The target is a PucR C-terminal helix-turn-helix domain-containing protein from Bacillaceae, and the sequence used here may cover just one domain of it. The site is a mostly helical surface that includes the end of the chain. The binder is a nanobody, and residues are numbered sequentially along each chain rather than by an antibody scheme.

Target sequence: MNSFYKYTFQGFSSLKQDEKESLLQTLSVYLEIHCQISKTAKRLFVHRNTTVYRIEKCEEILAKSMKNPETTLQLRIAL

Starting nanobody: DVQLQASGGGSVQAGGSLRLSCVASQNVSSFASMGWYRQVPGSQRERVALIISDVTIYAGSVEGRFTISRDNAKNSIYLQMNNLKPEDSAVYYCRALLGGFYWGQGTQVTVSS

This is the structural model for those sequences.
Amino acid sequence: MNSFYKYTFQGFSSLKQDEKESLLQTLSVYLEIHCQISKTAKRLFVHRNTTVYRIEKCEEILAKSMKNPETTLQLRIAL
Amino acid sequence: DVQLQASGGGSVQAGGSLRLSCVASQNVSSFASMGWYRQVPGSQRERVALIISDVTIYAGSVEGRFTISRDNAKNSIYLQMNNLKPEDSAVYYCRALLGGFYWGQGTQVTVSS
């Protein structure tokens, strides 16, 4: 049993629904577009700084770095 | 151990609709996520729709045409597929996340032009 998947998204459960939606939608697009901030922002119709903030918030909640390719691969599989 | 049973596939003309069902062996509200994936021969499985932390996420190719939903009383998730295209033809799988990934058996969807 891979412990990464057991705990991966538990930190999101305490957030308000609108915050969960914005963070998880942003993370999903970010991972799909190979972790490219500018393309993610364009697809979501938000400013680049908003995208950076959301990805950094996701890193804080997950206690994981998006610079680690094993982490981003596991997150792509989970999402 | 989690068991998932997918059903509802079939053959339909382009523009038609199908509804897929996935019944879980335990309460679907206990899963971290559930979703639908599809695979054509020679390709990797691709995500179609996902429910995670009460947020729904769709592949761009199906957005506006497919709707994922959950019925906790029936331990089920569904995929309503409208305006089907030949490109939607694939084997569809449901997946659940609970400490690990659990896959249902596939159900074939075939869309004729």

All structures and effects on binding described here are computed predictions, not measurements.

At the start, the nanobody's CDR2 loop lies along the target helix carrying Gln17, Lys20, Leu24, Gln25 and Ser28, and also meets target Phe9 and Leu79. CDR3 reaches target Tyr5, Phe9, Ile77 and Ala78, while framework Arg47 contacts target Ser28 and Leu79. Each mutant is made from the best design so far and compared with it.

S53D, in CDR2, ranks about level with the starting nanobody. Binder Ser53 hydrogen bonds through its backbone to target Lys20, whereas aspartate forms a salt bridge with that lysine. Meanwhile, binder Ile52 loses its contact with target Leu79. The gain and losses may offset each other, and serine stays.

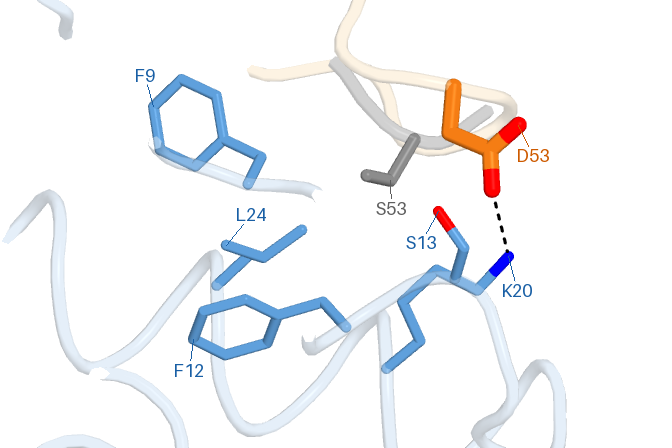
S53D near target Phe9, Phe12 and Lys20, with the old side chain gray, the new one orange and target residues blue. Each close-up shows one of several predicted models, with close polar atoms joined by dashes; the description keeps to bonds found in a majority of the models.

Y102L, in CDR3, leaves the ranking essentially unchanged and is not kept. Neither tyrosine nor leucine touches the target consistently, which probably explains the indifference. Elsewhere, binder Ser53 gains a hydrogen bond to the backbone of target Phe9, and binder Phe101 stops packing against target Tyr5 and Ala78.

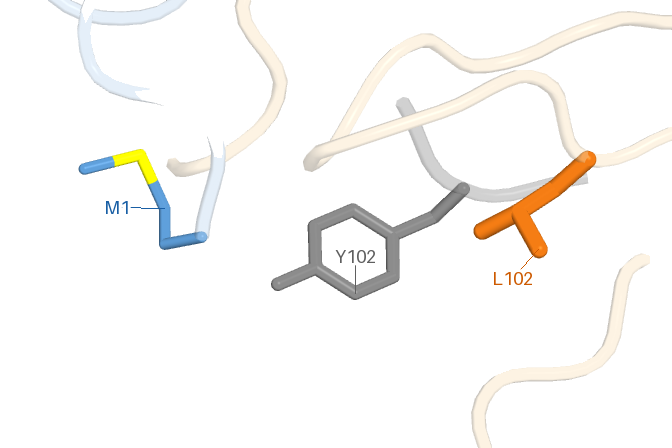
Y102L, shown with target Met1.

The I52Q mutant is expected to be a far weaker binder. Ile52 in CDR2 rests against target Phe9 and Leu79, and with glutamine there the nanobody cannot be placed reliably. A likely reason is that a polar amide gives up its water to enter this hydrophobic patch and finds little to bond with.

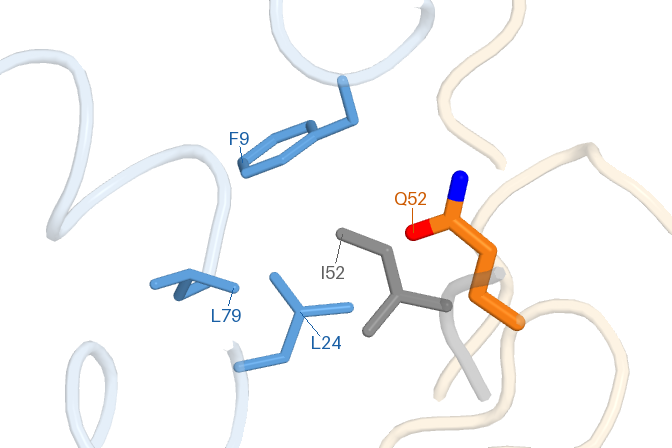
I52Q laid onto the earlier design's pose, beside target Phe9, Leu24 and Leu79.

With D54E, the design ranks about the same. Glutamate keeps the backbone hydrogen bond that CDR2 Asp54 makes to target Gln17 and adds a salt bridge with target Lys20, while binder Phe101 loses contact with target Ala78. The longer acid appears tolerated but brings no net benefit, so aspartate remains.

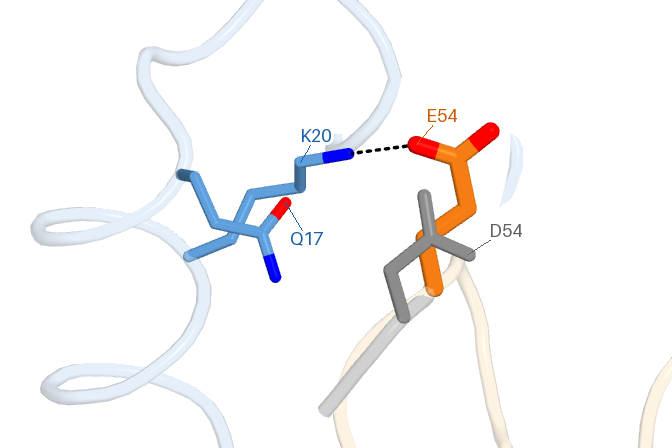
D54E beside target Gln17 and Lys20.

V55F/G100E ranks lower. Val55 in CDR2 nestles against target Lys20, Glu21, Leu24 and Gln25, while Gly100 in CDR3 has no lasting contact. The mutant's position on the target is uncertain. A phenyl ring may be too bulky against the helix, or replacing flexible glycine may strain CDR3, but the two effects cannot be separated.

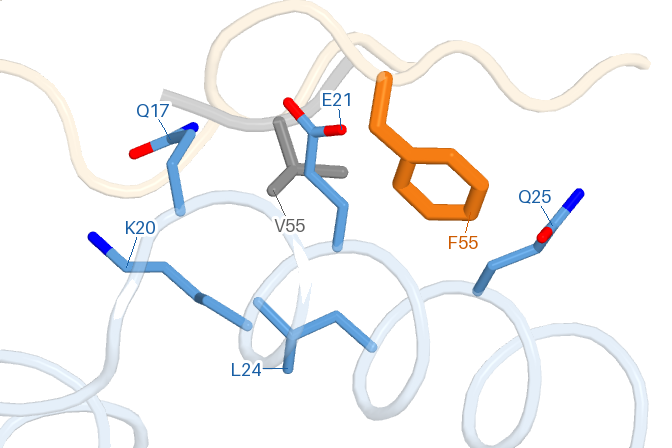
V55F among target Lys20, Glu21, Leu24 and Gln25.

L50I is expected to give a stronger binder and becomes the best design so far. Both side chains at this CDR2 position lean on target Leu79, and binder Ser53 gains a hydrogen bond to the backbone of target Phe9. That bond also appears with Y102L without lifting the rank, so it is a doubtful explanation alone. Isoleucine branches closer to the backbone and may fit or support the loop better.

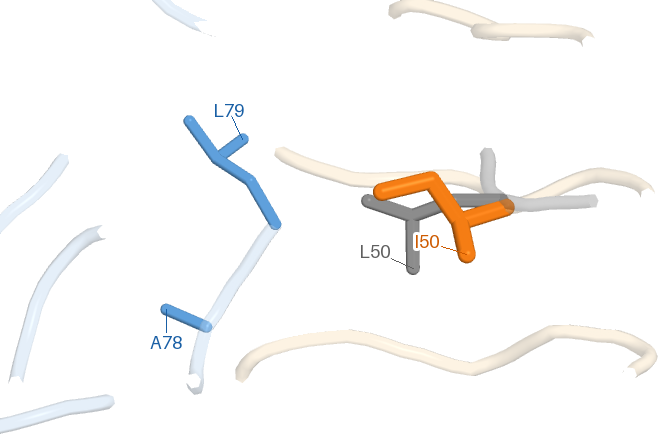
L50I next to target Ala78 and Leu79.

L97W, made on top of L50I, ranks lower. In the best design so far, CDR3 Leu97 sits against target Tyr5 and Ala78, but with tryptophan no dependable arrangement emerges. Both residues are hydrophobic, which suggests that the trouble is the size and rigidity of the indole ring.

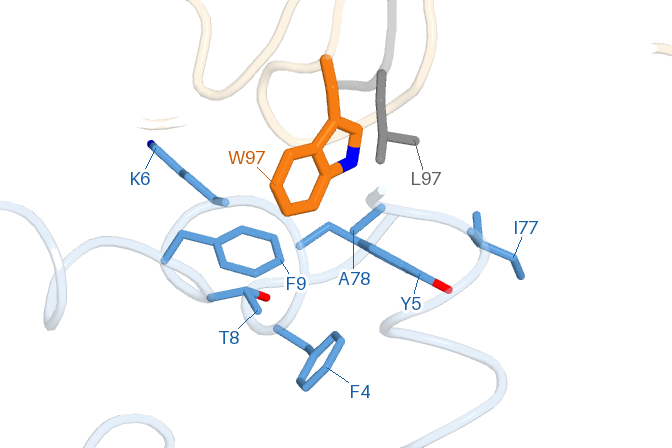
L97W with target Tyr5, Lys6, Phe9 and Ala78.

I52V ranks higher and is carried forward with L50I. Valine touches the same target residues as isoleucine, Phe9 and Leu79, so the contacts alone do not explain the gain. Unlike glutamine, it keeps this CDR2 position nonpolar, and being one carbon smaller may let the loop settle more comfortably.

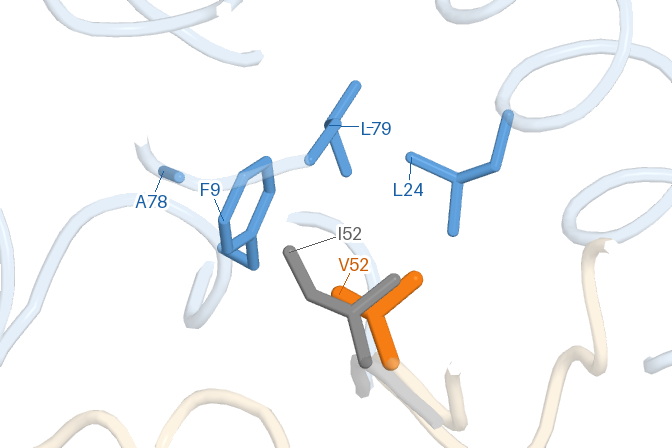
I52V beside target Phe9, Leu24 and Leu79.

The I57V mutant is expected to be a much weaker binder. Ile57 in CDR2 packs against target Ser28, whereas valine only grazes target Leu24, Gln25 and Ser28. Binder Asp54 also loses the salt bridge to target Lys20 that it has in the best design so far. The same trimming that helps at position 52 seems to leave this side chain short of the helix.

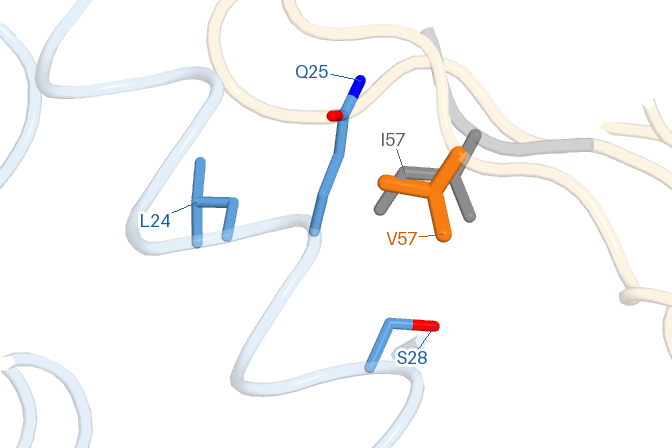
I57V facing target Leu24, Gln25 and Ser28.

D54Q ranks far lower. Binder Asp54 combines a backbone hydrogen bond to target Gln17 with the salt bridge to target Lys20, and the glutamine mutant has no well-defined binding position. Glutamate, of nearly the same size, is tolerated in the starting design, so the missing negative charge is the likely cause.

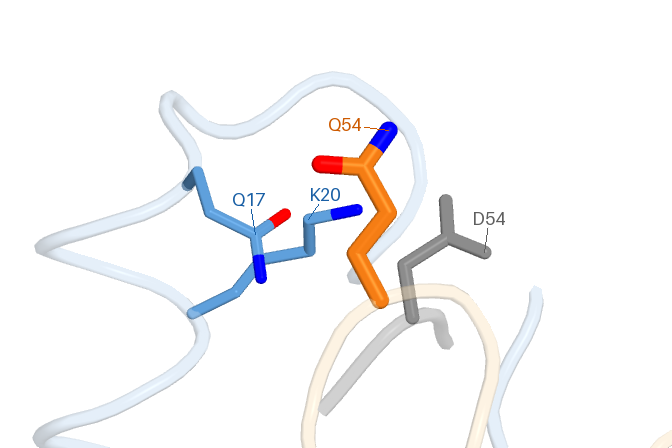
D54Q superposed on the earlier design's pose, with target Gln17 and Lys20.

L98D makes no appreciable difference to the ranking, so leucine stays. Leu98 in CDR3 shares a backbone-to-backbone hydrogen bond with target Lys6. Aspartate forms a salt bridge with that lysine instead, and the backbones of binder Gly99 and target Asn2 gain a hydrogen bond. In this setting the exchange appears roughly even.

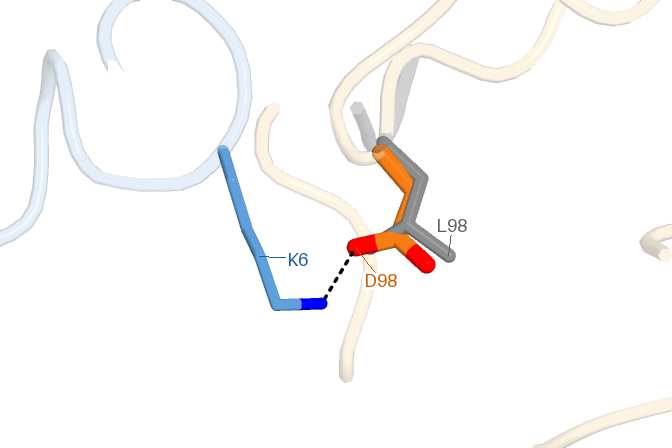
L98D next to target Lys6.

With V52D, the nanobody is expected to be a far weaker binder. Binder Val52 lies against target Phe9 and Leu79, and the aspartate mutant yields no trustworthy placement. Burying a charge against hydrocarbon is costly. Together with I52Q, this suggests that the position needs a nonpolar side chain and that being small is not enough.

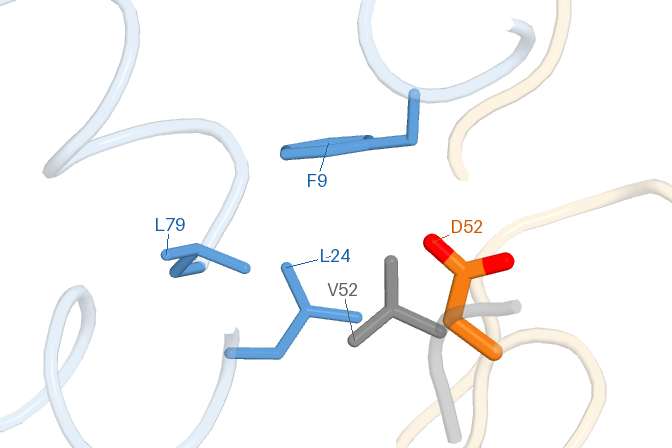
V52D overlaid on the earlier design's pose, near target Phe9, Leu24 and Leu79.

I57A ranks much lower. Binder Ile57 reaches target Ser28, but once it is cut back to a methyl group, the predicted complex becomes uncertain. As with valine, the side chain is probably too short to fill the space against the helix.

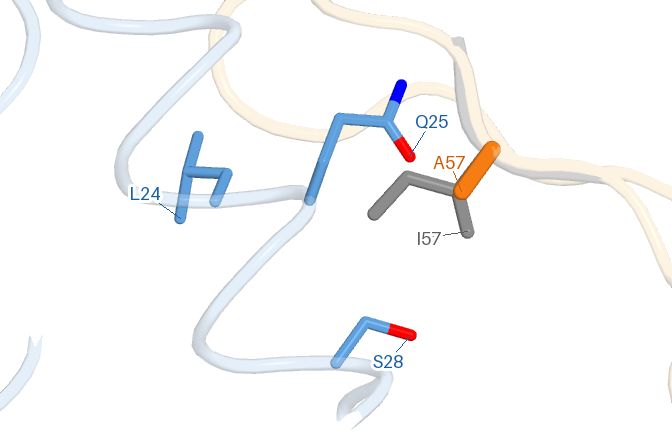
I57A placed on the earlier design's pose, opposite target Leu24, Gln25 and Ser28.

S53V/G99T ranks higher, and both changes join L50I/I52V in the best design so far. In CDR2, Val53 keeps the backbone hydrogen bond to target Lys20 and packs against target Phe9, replacing serine's hydrogen bond to that residue's backbone. In CDR3, Gly99 only brushes target Asn2, Tyr5 and Lys6, and threonine just skims the first two. Extra hydrophobic contact with Phe9 is a plausible explanation, but neither change is tested alone, so the credit belongs to the pair.

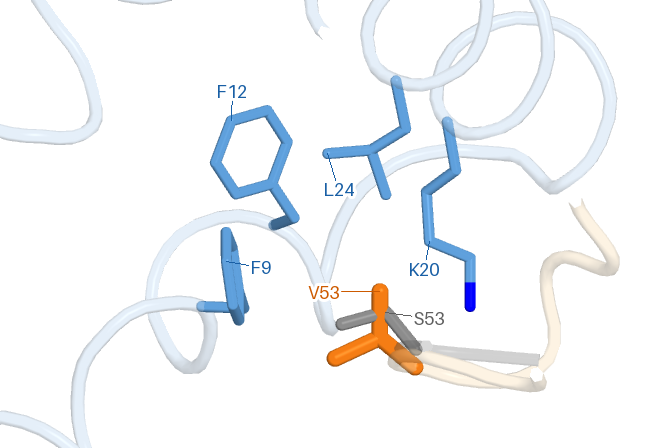
S53V among target Phe9, Phe12, Lys20 and Leu24.

The I57M mutant is expected to bind about as well and is not adopted. Binder Ile57 now contacts target Leu24 and Ser28. Methionine meets Leu24 and Gln25 instead, and binder Thr56 loses its backbone hydrogen bond to that glutamine. Set beside valine and alanine, this suggests that sufficient nonpolar bulk matters more here than exact shape.

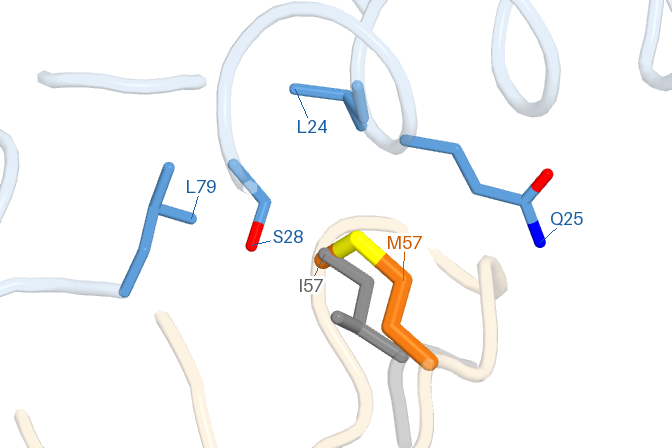
I57M with target Leu24, Gln25, Ser28 and Leu79.

D54Y puts the design far lower in the ranking. Binder Asp54 bonds to target Gln17 through its backbone and pairs with target Lys20, whereas the tyrosine mutant cannot be positioned with confidence. Tyrosine adds bulk and, like glutamine, removes the charge, which strengthens the case for an acid here.

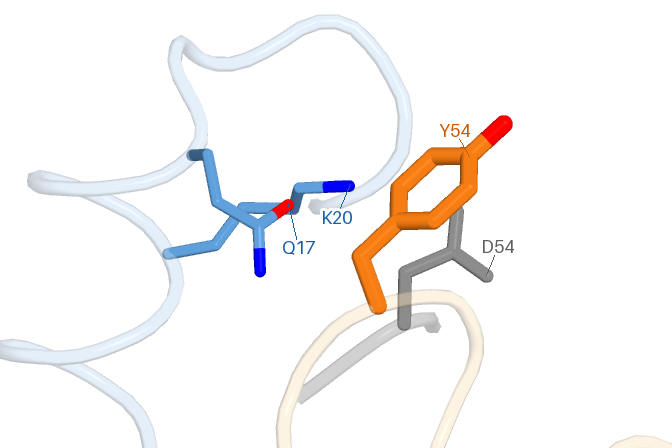
D54Y laid over the earlier design's pose, beside target Gln17 and Lys20.

I57S/T99R is expected to be a much weaker binder. Before the changes, binder Ile57 rests on target Leu24 and Ser28, and binder Thr99 lightly touches target Asn2 and Tyr5. Afterward, the docking is unclear. Serine fits the pattern of short residues faring poorly at position 57, though arginine could contribute by bringing positive charge near target Lys6.

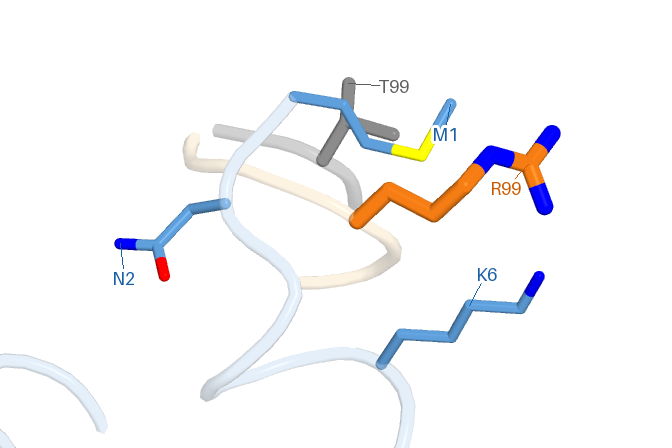
T99R near target Met1, Asn2 and Lys6.

L97F ranks lower. Phenylalanine keeps leucine's contacts with target Tyr5 and Ala78, but its CDR3 neighbor Phe101 no longer packs against Tyr5. Since tryptophan also ranks lower, an aromatic ring here may crowd a surface that leucine shares more easily.

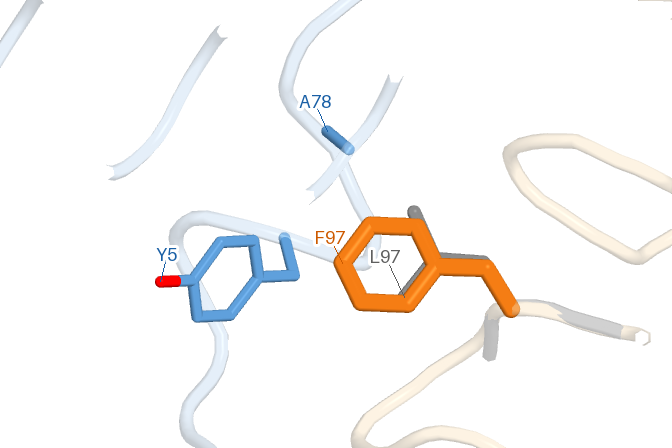
L97F beside target Tyr5 and Ala78.

L98D, now made in the design carrying S53V/G99T, is expected to give a stronger binder and is kept. Binder Leu98 packs against target Lys6 and shares a backbone hydrogen bond with it, and aspartate replaces these with a salt bridge. That bridge also forms in the earlier, neutral L98D mutant, so it does not explain the difference by itself. The intervening changes may position CDR3 to profit from the charge pair, a reminder that a change's value can depend on its surroundings.

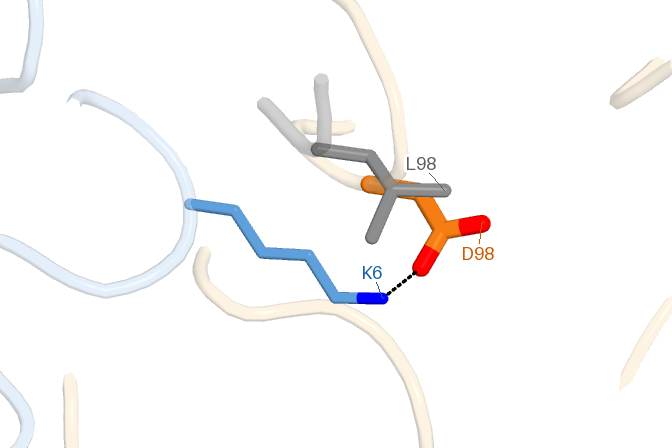
L98D in the design carrying S53V/G99T, with target Lys6.

The best design overall is L50I/I52V/S53V/L98D/G99T. It ranks far higher than the starting nanobody, and its interface is predicted with confidence.

Final nanobody: DVQLQASGGGSVQAGGSLRLSCVASQNVSSFASMGWYRQVPGSQRERVAIIVVDVTIYAGSVEGRFTISRDNAKNSIYLQMNNLKPEDSAVYYCRALDTGFYWGQGTQVTVSS

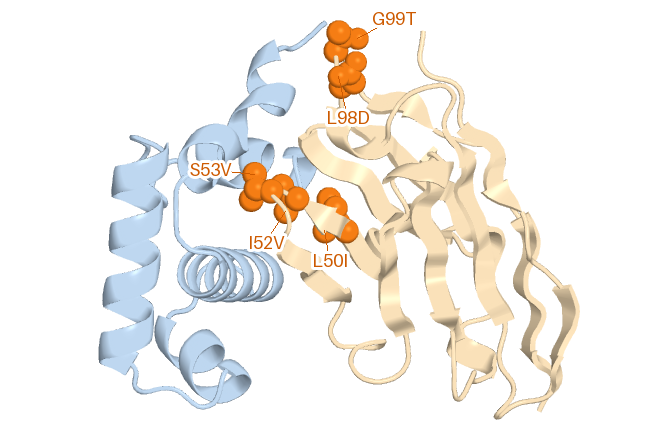
The whole final complex, with the target pale blue, the binder pale orange and side chains that differ from the start as orange spheres.

Against this target, the predictions favor compact, branched hydrophobic side chains facing target Phe9 and Leu79. Binder Ile50 and Val52 each improve the ranking, and Val53, introduced together with Thr99, extends the same patch. Along the target helix, binder Val55 and Ile57 supply packing, with position 57 needing the reach of isoleucine or methionine. The backbones of binder residues 53, 54 and 56 hydrogen bond to target Lys20, Gln17 and Gln25, respectively.

The predictions also favor acids near the target's lysines. Binder Asp98 pairs with target Lys6, a benefit seen only with S53V/G99T present. Position 54 prefers aspartate or glutamate near target Lys20, although that salt bridge comes and goes and is absent from the final model. Binder Leu97 and Phe101 cover target Tyr5, while binder Tyr37, Arg47 and Arg95, which no mutant tests, hydrogen bond to the target backbone from Ile77 to Leu79.

The changes to avoid, by these predictions, are polar or charged residues at binder position 52, loss of the acid at 54, short side chains at 57 and aromatic rings at 97.